# Mutating a minibinder against a STAS domain protein

The target is a STAS domain-containing protein from an Acidobacteriota bacterium.

Target sequence: MGQQPPVLVKNFPDCRNQGACRAFLREMEAFLFQSYRPQIIFDLSHVDHMNAAGIDLLLKCIVQIANRDGYLKLASPSAQAALVLELTQLTGVVEIFDAVEGAMESFGVYHLAESHRPEPLPQNP

Starting binder sequence: SDEELVSLMLEVKKKGKPTKKEFTKLRELASRTKNRKYKINVAVLIFKLAKKLARGEGEDEDEDEDEDEDEDLVLLPAFHYAFINA

Predicted starting complex, target first:
């Protein structure tokens, strides 16, 4: 009963920097090849301007994560990014949260914290 | 309905170019369906078409269809403006 799938938080890049965009995709594809039913959060706090390349990257990730029966959630979008996500209808495809912590809680991370042993600092067994 | 959505997606994919009416209907049907796979597939289709139109302004990429139509310029005006200019 203590098996909680890990939740991966990644900083989504501002894809006006095409190199960062390609590097992020390569890293994500490598991660997904070894992942089973991944639970992933993209932190959008570093995206000042969501452009077409950013949506392209996001859609590629959505498809690949869904193909592995995983879940993707977005966190901390700017007002501009949130508007673009709504206009492209991605708000109906992925859940969007104001903050990473809220997205973490939606995966049950606060429930995992309750399940931890009461020992101090259990992270170093 | 989901049957109507699937039929329209297949028709648009086969044609390669939706009309403005078809694009609007795709968005409406996608907003109403409860099937997440269909929502994802529509989002991908719409984005691929918008990207194709944006590239066509800079350099022609030949397709099986005519790419030099006024209807192409009309198909995605609101989506194009929101996507490129936002």
């Amino acid at each position: 009963m203590g098996q909680q799938p890990p939740v991966l938080v990644k900083n989504f890049p501002d894809c006006r920097n095409q190199g960062a965009c390609r590097a992020f995709l390569r890293e994500m594809e490598a991660f997904l090849f070894q992942s089973y039913r991944p639970q992933i959060i993209f932190d959008l706090s570093h995206v000042d301007h969501m452009n077409a390349a950013g949506i392209d990257l996001l859609l590629k990730c959505i498809v690949q994560i869904a193909n592995r029966d995983g879940y993707l959630k977005l966190a901390s979008p700017s007002a501009q990014a949130a508007l673009v996500l709504e206009l492209t209808q991605l708000t109906g495809v992925v859940e969007i949260f104001d903050a990473v912590e809220g997205a973490m809680e939606s995966f049950g991370v606060y429930h995992l914290a309750e399940s931890h042993r009461p020992e101090p600092l259990p992270q170093n067994p | 309905s989901d049957e109507e959505l699937v039929s329209l997606m297949l028709e648009v994919k086969k044609k390669g170019k939706p009309t403005k009416k078809e694009f609007t209907k795709l968005r409406e049907l996608a907003s109403r369906t409860k099937n997440r796979k269909y929502k994802i597939n529509v989002a991908v289709l719409i984005f691929k078409l918008a990207k194709k139109l944006a590239r066509g302004e800079g350099e022609d990429e030949d397709e099986d269809e005519d790419e030099d139509e006024d209807e192409d310029l009309v198909l995605l005006p609101a989506f194009h403006y929101a996507f490129i200019n936002a």

All structures and binding changes here come from computation, not from experiment.

1. What happens on changing the binder's arginine 36 to glutamate, alanine 43 to proline and phenylalanine 79 to serine? The mutant is predicted to weaken binding, and it has no reliable placement on the target. In the starting binder, which remains the working design, Arg36 hydrogen-bonds to the backbone of target Val93 and Phe79 rests on target Thr88. Glutamate cannot donate that bond, serine offers little surface, and proline may distort helix 3.

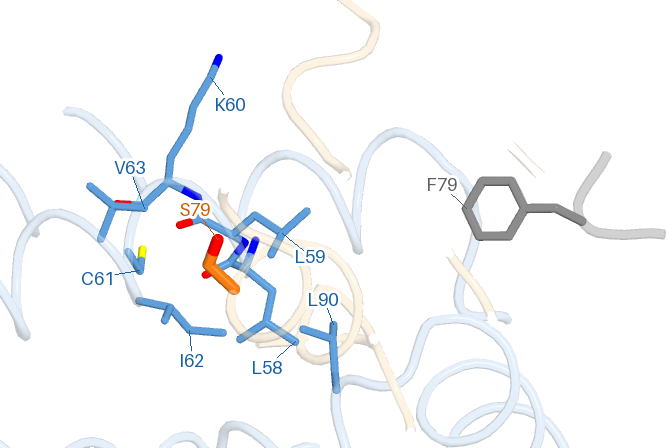
Phenylalanine 79 to serine, overlaid near target Leu59, Ile62 and Leu90; close-ups show old side chains in gray, new ones in orange and target residues in blue. Each close-up shows one of several predicted models, with close polar atoms joined by dashes; the text goes by what most predictions agree on, which may be fewer bonds.

2. How does the binder respond to lysine 39 to glutamate, isoleucine 40 to leucine and alanine 82 to glycine? Binding is predicted to weaken, leaving the binder's position uncertain. Ile40 sits against target Ile62 and Val93, and Ala82 against target Leu87, while Lys39 only grazes the surface. Leucine's different branching or glycine's missing methyl group could loosen these hydrophobic contacts.

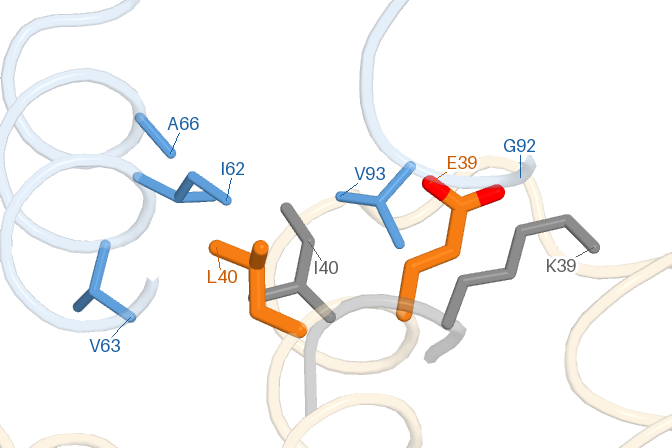
Isoleucine 40 to leucine and lysine 39 to glutamate, with target Ile62, Val63 and Val93.

3. What about arginine 27 to glutamine, lysine 39 to asparagine and phenylalanine 79 to valine? These mutations are predicted to weaken binding, and no dependable complex emerges. Arg27, in helix 2, lies against target Gln89 and shares a hydrogen bond with it that involves the backbone. Shorter side chains may reach less well both there and at target Thr88, the partner of Phe79.

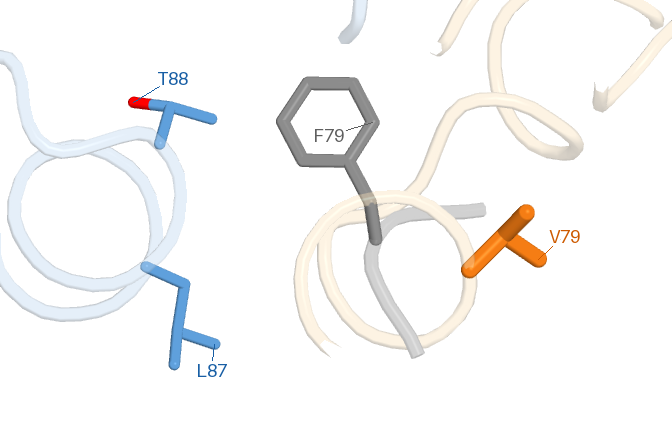
Phenylalanine 79 to valine, beside target Leu87 and Thr88.

4. What follows from arginine 36 to lysine, lysine 39 to tryptophan and phenylalanine 79 to threonine? Weaker binding is predicted, without a settled pose. Lysine keeps the charge of Arg36 but may not reproduce its hydrogen bond. Tryptophan adds bulk beside target Gly92 and Val93, and threonine removes the ring that meets target Thr88. Any of these could contribute.

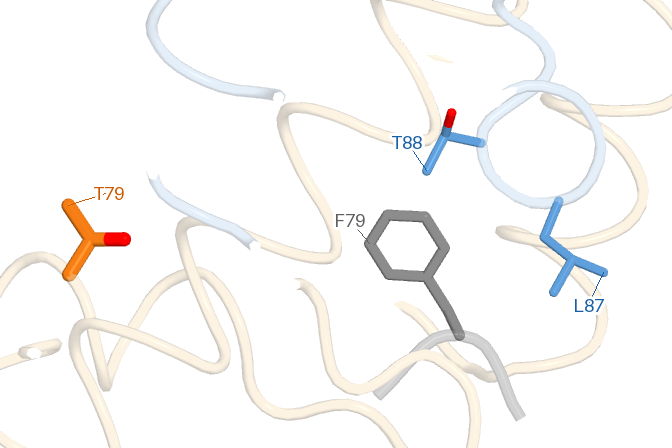
Phenylalanine 79 to threonine, overlaid beside target Leu87 and Thr88.

5. Suppose the mutations are arginine 27 to leucine, valine 44 to isoleucine and phenylalanine 47 to lysine? The combination is predicted to weaken binding and cannot be placed with confidence. Phe47, in helix 3, covers target Ile55, Asp56 and Leu59. Lysine might pair with the aspartate, but it would bring a charge against the two hydrophobic residues, which seems the likelier problem than enlarging the lightly engaged Val44.

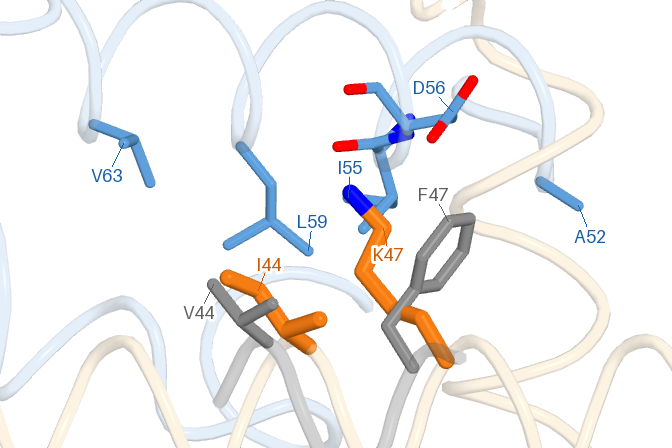
Phenylalanine 47 to lysine and valine 44 to isoleucine, overlaid near target Ile55, Asp56, Leu59 and Val63.

6. How do arginine 36 to methionine, alanine 43 to glycine and phenylalanine 79 to leucine fare? They are predicted to weaken binding, with no clear docking arrangement. Methionine's side chain cannot donate the hydrogen bond that Arg36 gives target Val93. Glycine removes a faint contact with target Leu59 and Leu90 and tends to make helices less stable.

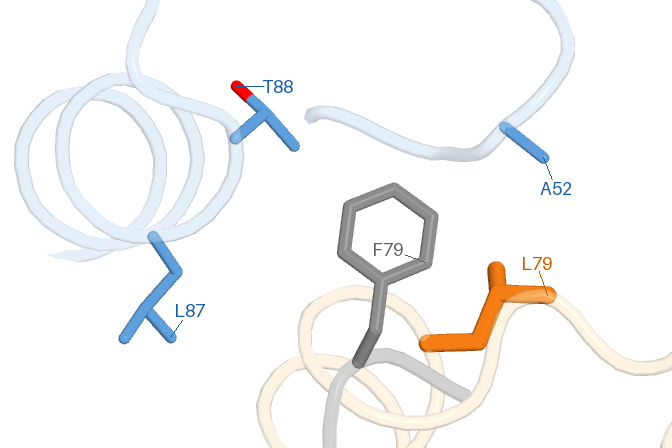
Phenylalanine 79 to leucine, overlaid near target Ala52, Leu87 and Thr88.

7. What comes of arginine 27 to leucine, phenylalanine 79 to tyrosine and phenylalanine 83 to tyrosine? The prediction is weaker binding and an unresolved pose. Phe79 meets target Thr88, and Phe83 brushes target Val84. The added hydroxyl groups may be awkward on this largely nonpolar patch, though the change to Arg27, beside target Gln89, could also be responsible.

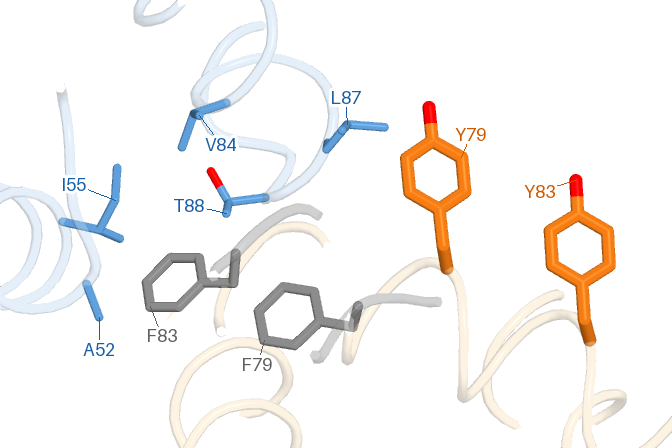
Phenylalanines 79 and 83 to tyrosine, with target Val84, Leu87 and Thr88.

8. What is the effect of lysine 39 to glutamate, isoleucine 40 to arginine and phenylalanine 47 to lysine? The mutant is predicted to weaken binding and finds no convincing seat. Ile40 and Phe47 together cover target Ile55, Leu59, Ile62 and Val93, and burying charges there is probably costly. The starting binder is still the working design.

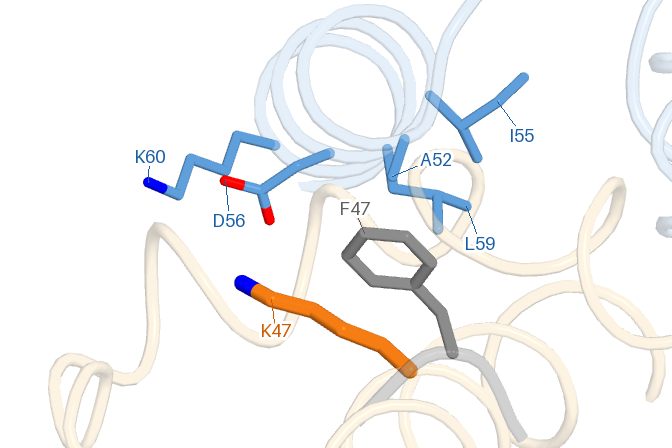
Phenylalanine 47 to lysine, overlaid near target Ile55, Asp56 and Leu59.

9. What happens with lysine 15 to arginine, proline 77 to leucine and histidine 80 to methionine? This mutant is predicted to strengthen binding and becomes the working design. None of the old residues holds a steady contact, whereas Met80 settles against target Leu87 and Thr88. The pose shifts, and Arg36 trades its hydrogen bond to target Val93 for packing on target Tyr71. Methionine's flexible, nonpolar chain plausibly suits its patch, and removing proline may steady helix 4, but neither effect is isolated.

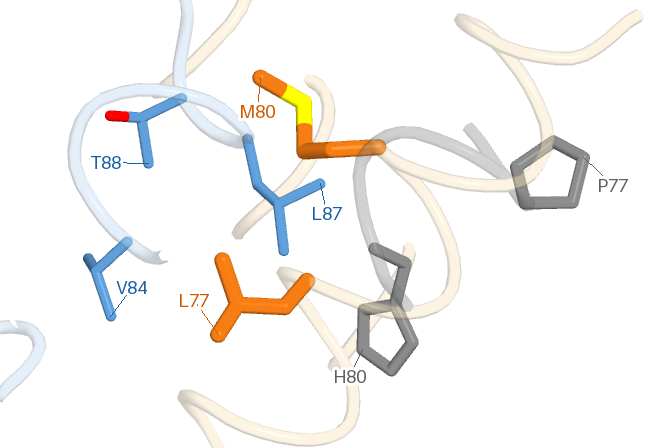
Histidine 80 to methionine and proline 77 to leucine, with the binders superimposed near target Val84, Leu87 and Thr88.

10. How does this design take arginine 27 to leucine, phenylalanine 47 to tyrosine and phenylalanine 79 to tyrosine? The mutations are predicted to weaken binding greatly, and the pose becomes unreliable. In the working design Arg27 leans on target Gln89, Phe47 covers target Ile55, Asp56 and Leu59, and Phe79 has no lasting contact. A hydroxyl might disturb the fit at position 47, but the contacts do not single out a cause.

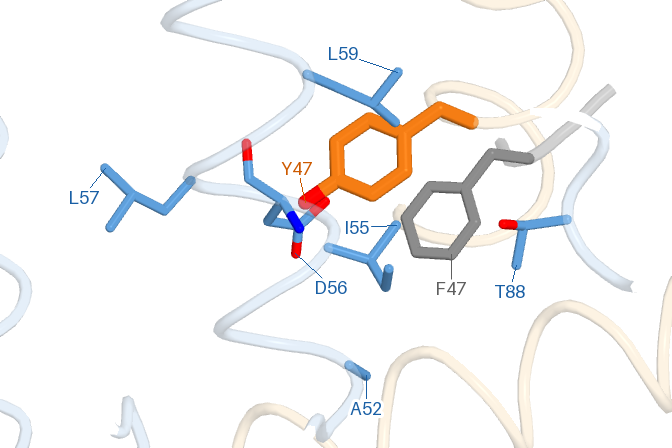
Phenylalanine 47 to tyrosine, overlaid near target Ile55, Asp56 and Leu59.

11. What about lysine 37 to serine, isoleucine 40 to phenylalanine and phenylalanine 47 to isoleucine, all in helix 3? Much weaker binding is predicted, with no trustworthy placement. Lys37 lies on target Ala66, and Ile40 on target Ile62 and Val63. Swapping the residues at 40 and 47 keeps both hydrophobic, so shape may matter as well as hydrophobicity, although serine also gives up the reach of Lys37.

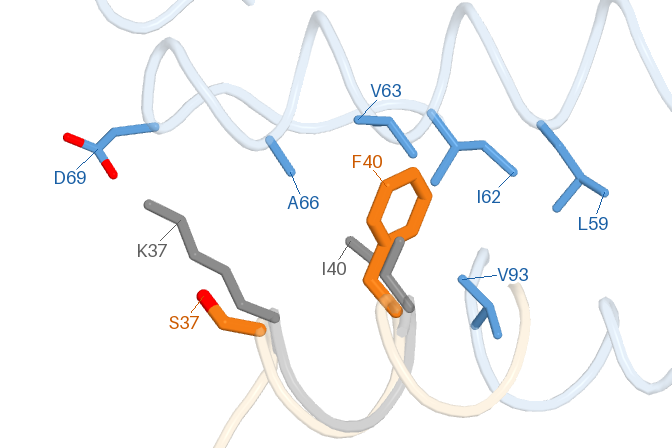
Isoleucine 40 to phenylalanine and lysine 37 to serine, overlaid near target Ile62, Val63, Ala66 and Asp69.

12. What results from arginine 27 to glutamate, leucine 73 to glutamate and methionine 80 to serine? The mutant is predicted to weaken binding, and its docking is uncertain. Serine is probably too small and polar to replace Met80 against target Leu87 and Thr88. The mutant also reverses a charge beside target Gln89 and adds one at position 73, where leucine has no steady partner.

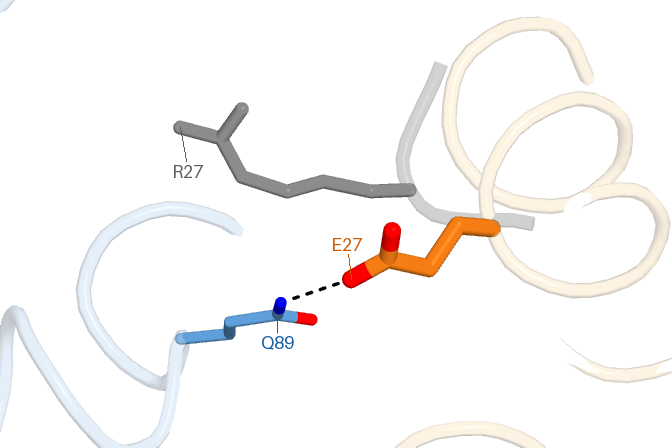
Arginine 27 to glutamate, beside target Gln89.

13. How do asparagine 41 to glutamate, alanine 43 to valine and leucine 76 to isoleucine affect the binder? They are predicted to strengthen binding greatly, and all three pass into the working design. Ala43 only skims target Leu90 and Val93, but Val43 packs against target Gln89. Glu41 makes no steady contact, Ile76 grazes target Ala52, and the unchanged Leu73 gains contact with target Val84. Valine may fill spare room, though the gain belongs to the set.

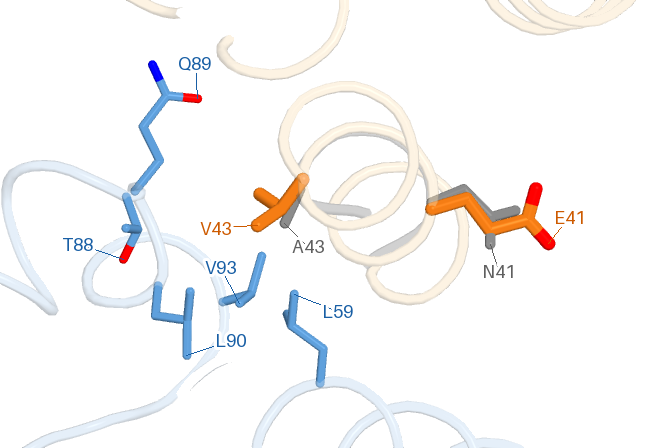
Alanine 43 to valine and asparagine 41 to glutamate, with target Gln89, Leu90 and Val93.

14. What follows from valine 43 to alanine, isoleucine 46 to lysine and phenylalanine 47 to tyrosine? Binding is predicted to weaken, so the working design stands. Two hydrogen bonds appear, from Lys46 to target Gln89 and from Tyr47 to the backbone of target Ala52. However, the pose shifts, and packing is lost between position 43 and target Gln89, position 47 and target Thr88, Val44 and target Leu59, and Lys51 and target Asp56. The new bonds apparently do not repay those losses.

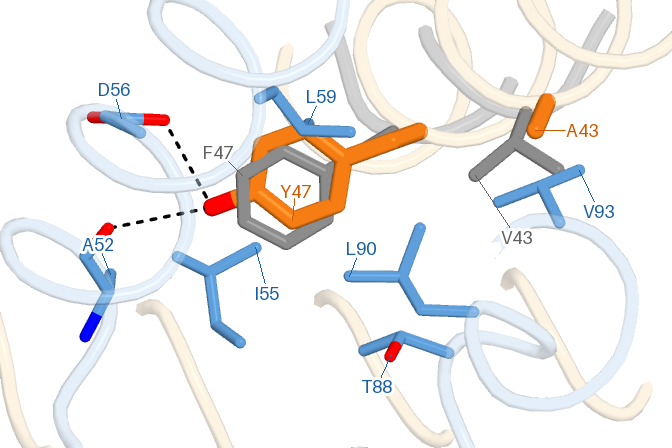
Phenylalanine 47 to tyrosine and valine 43 to alanine, with target Ala52, Ile55, Asp56, Leu59 and Val93.

15. Suppose the changes are lysine 39 to methionine, valine 43 to phenylalanine and lysine 51 to asparagine? They are predicted to weaken binding sharply, leaving no well-defined complex. Lys51 forms a salt bridge with target Asp56, which neutral asparagine cannot do. A phenyl ring may also overfill the space that Val43 occupies beside target Gln89.

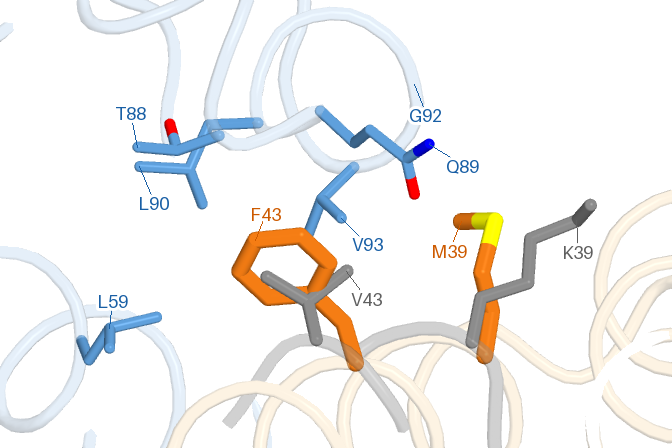
Valine 43 to phenylalanine and lysine 39 to methionine, overlaid near target Gln89, Leu90, Gly92 and Val93.

16. What comes of arginine 27 to serine, isoleucine 40 to valine and valine 43 to threonine? A large weakening of binding is predicted. Positions 27 and 43 both lose their packing on target Gln89, with Thr43 meeting target Val93 instead. Val40 keeps target Ile62 but exchanges Val93 for Val63. Smaller or more polar side chains probably fit this surface less well, and a new hydrogen bond between binder Asp70 and target His49 does not compensate.

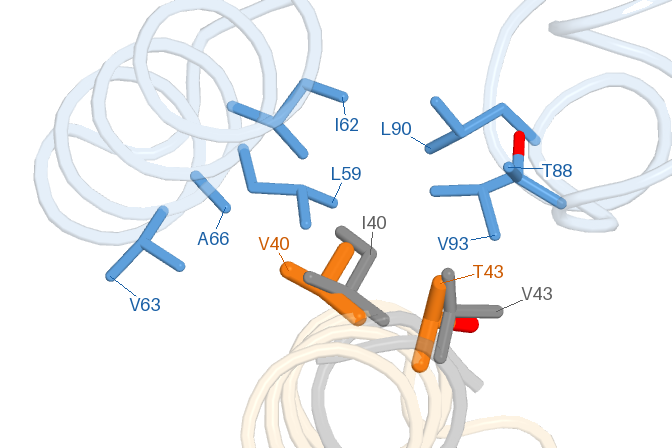
Isoleucine 40 to valine and valine 43 to threonine, with target Ile62, Val63 and Val93.

17. How does the binder respond to arginine 27 to asparagine, leucine 73 to valine and tyrosine 81 to leucine? Predicted binding is essentially unchanged, and the mutations are not kept. Asn27 hydrogen-bonds to target Gln89, Val73 retains leucine's contacts with target Asn51, Ala52 and Val84, and binder Glu71 gains a backbone hydrogen bond with target Ala52. Meanwhile position 81 leaves target Leu87, Met80 leaves target Thr88, and Lys37 loses its salt bridge with target Asp69. Gains and losses seem to cancel.

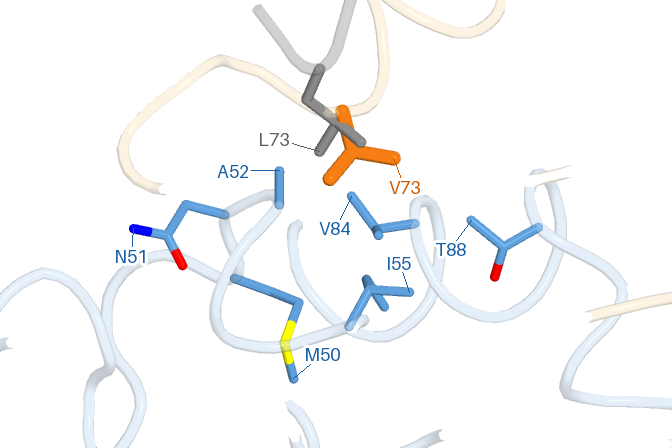
Leucine 73 to valine, with target Asn51, Ala52 and Val84.

18. What about aspartate 70 to tyrosine, glutamate 71 to methionine and leucine 77 to aspartate, in helix 4? The mutant is predicted to weaken binding severely and has no credible pose. In the working design Asp70 hydrogen-bonds to target Asn51, Glu71 brushes target Ala52, and Leu77 rests on target Leu87. Tyrosine may not preserve that bond, and a charged aspartate is a poor partner for leucine.

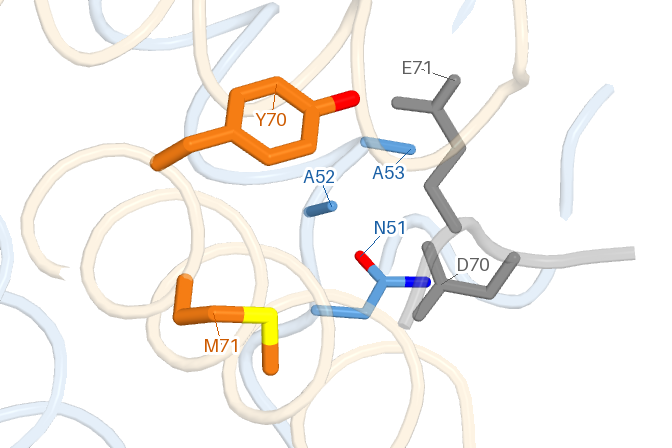
Aspartate 70 to tyrosine and glutamate 71 to methionine, overlaid near target Asn51, Ala52 and Ala53.

19. What is the effect of leucine 53 to alanine, leucine 75 to glycine and isoleucine 84 to alanine? These mutations are predicted to strengthen binding and are carried forward. None of the old side chains touches the target steadily, and among the new ones only Ala84 grazes it, at Gln89. Phe47 gains packing on target Asp56 and loses target Thr88, while Lys51 stops packing on Asp56 but keeps the salt bridge. These small shifts do not explain the gain.

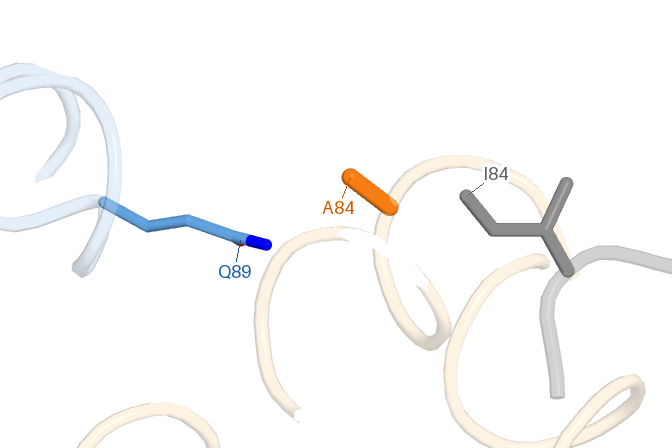
Isoleucine 84 to alanine, with the binders superimposed beside target Gln89.

The best design combines the mutations of mutants 9, 13 and 19. It is predicted to bind far more strongly than the starting binder, and its interface is modelled with confidence.

Final binder sequence: SDEELVSLMLEVKKRGKPTKKEFTKLRELASRTKNRKYKIEVVVLIFKLAKKAARGEGEDEDEDEDEDEDEDLVGILAFMYAFANA

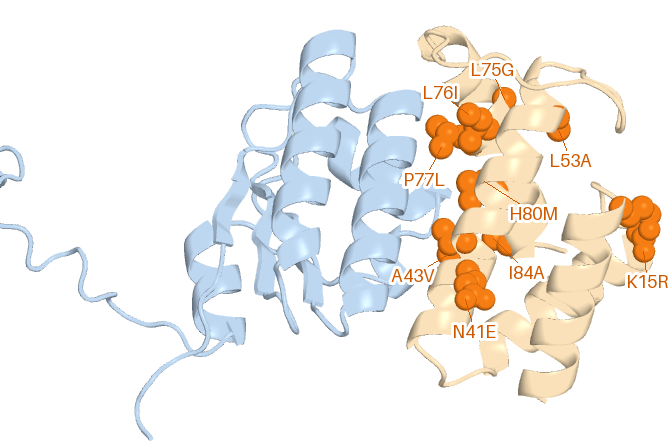
The final complex, with the target in pale blue, the binder in pale orange and side chains that differ from the start as orange spheres.

What does this target want from a binder? The predictions favor a hydrophobic face on helix 3, with Ile40 against target Ile62 and Val93, Val44 against target Leu59, and Phe47 across target Ile55, Asp56 and Leu59. Valine is the favored choice at nearby position 43. Long, positive side chains flank this face: Arg36 lies on target Tyr71, Lys37 touches target Ala66 and pairs with Asp69, and Lys51 pairs with target Asp56. On helix 4 the predictions favor nonpolar side chains, with Leu73 at target Asn51, Leu77 at target Leu87 and Met80 at target Thr88.

They disfavor charged or reshaped side chains at binder positions 40 and 47, small polar or acidic ones at 77 and 80, loss of the charge at 51, and trading packing for extra hydrogen bonds. Every mutant changes several residues at once, so these preferences for single positions remain inferences.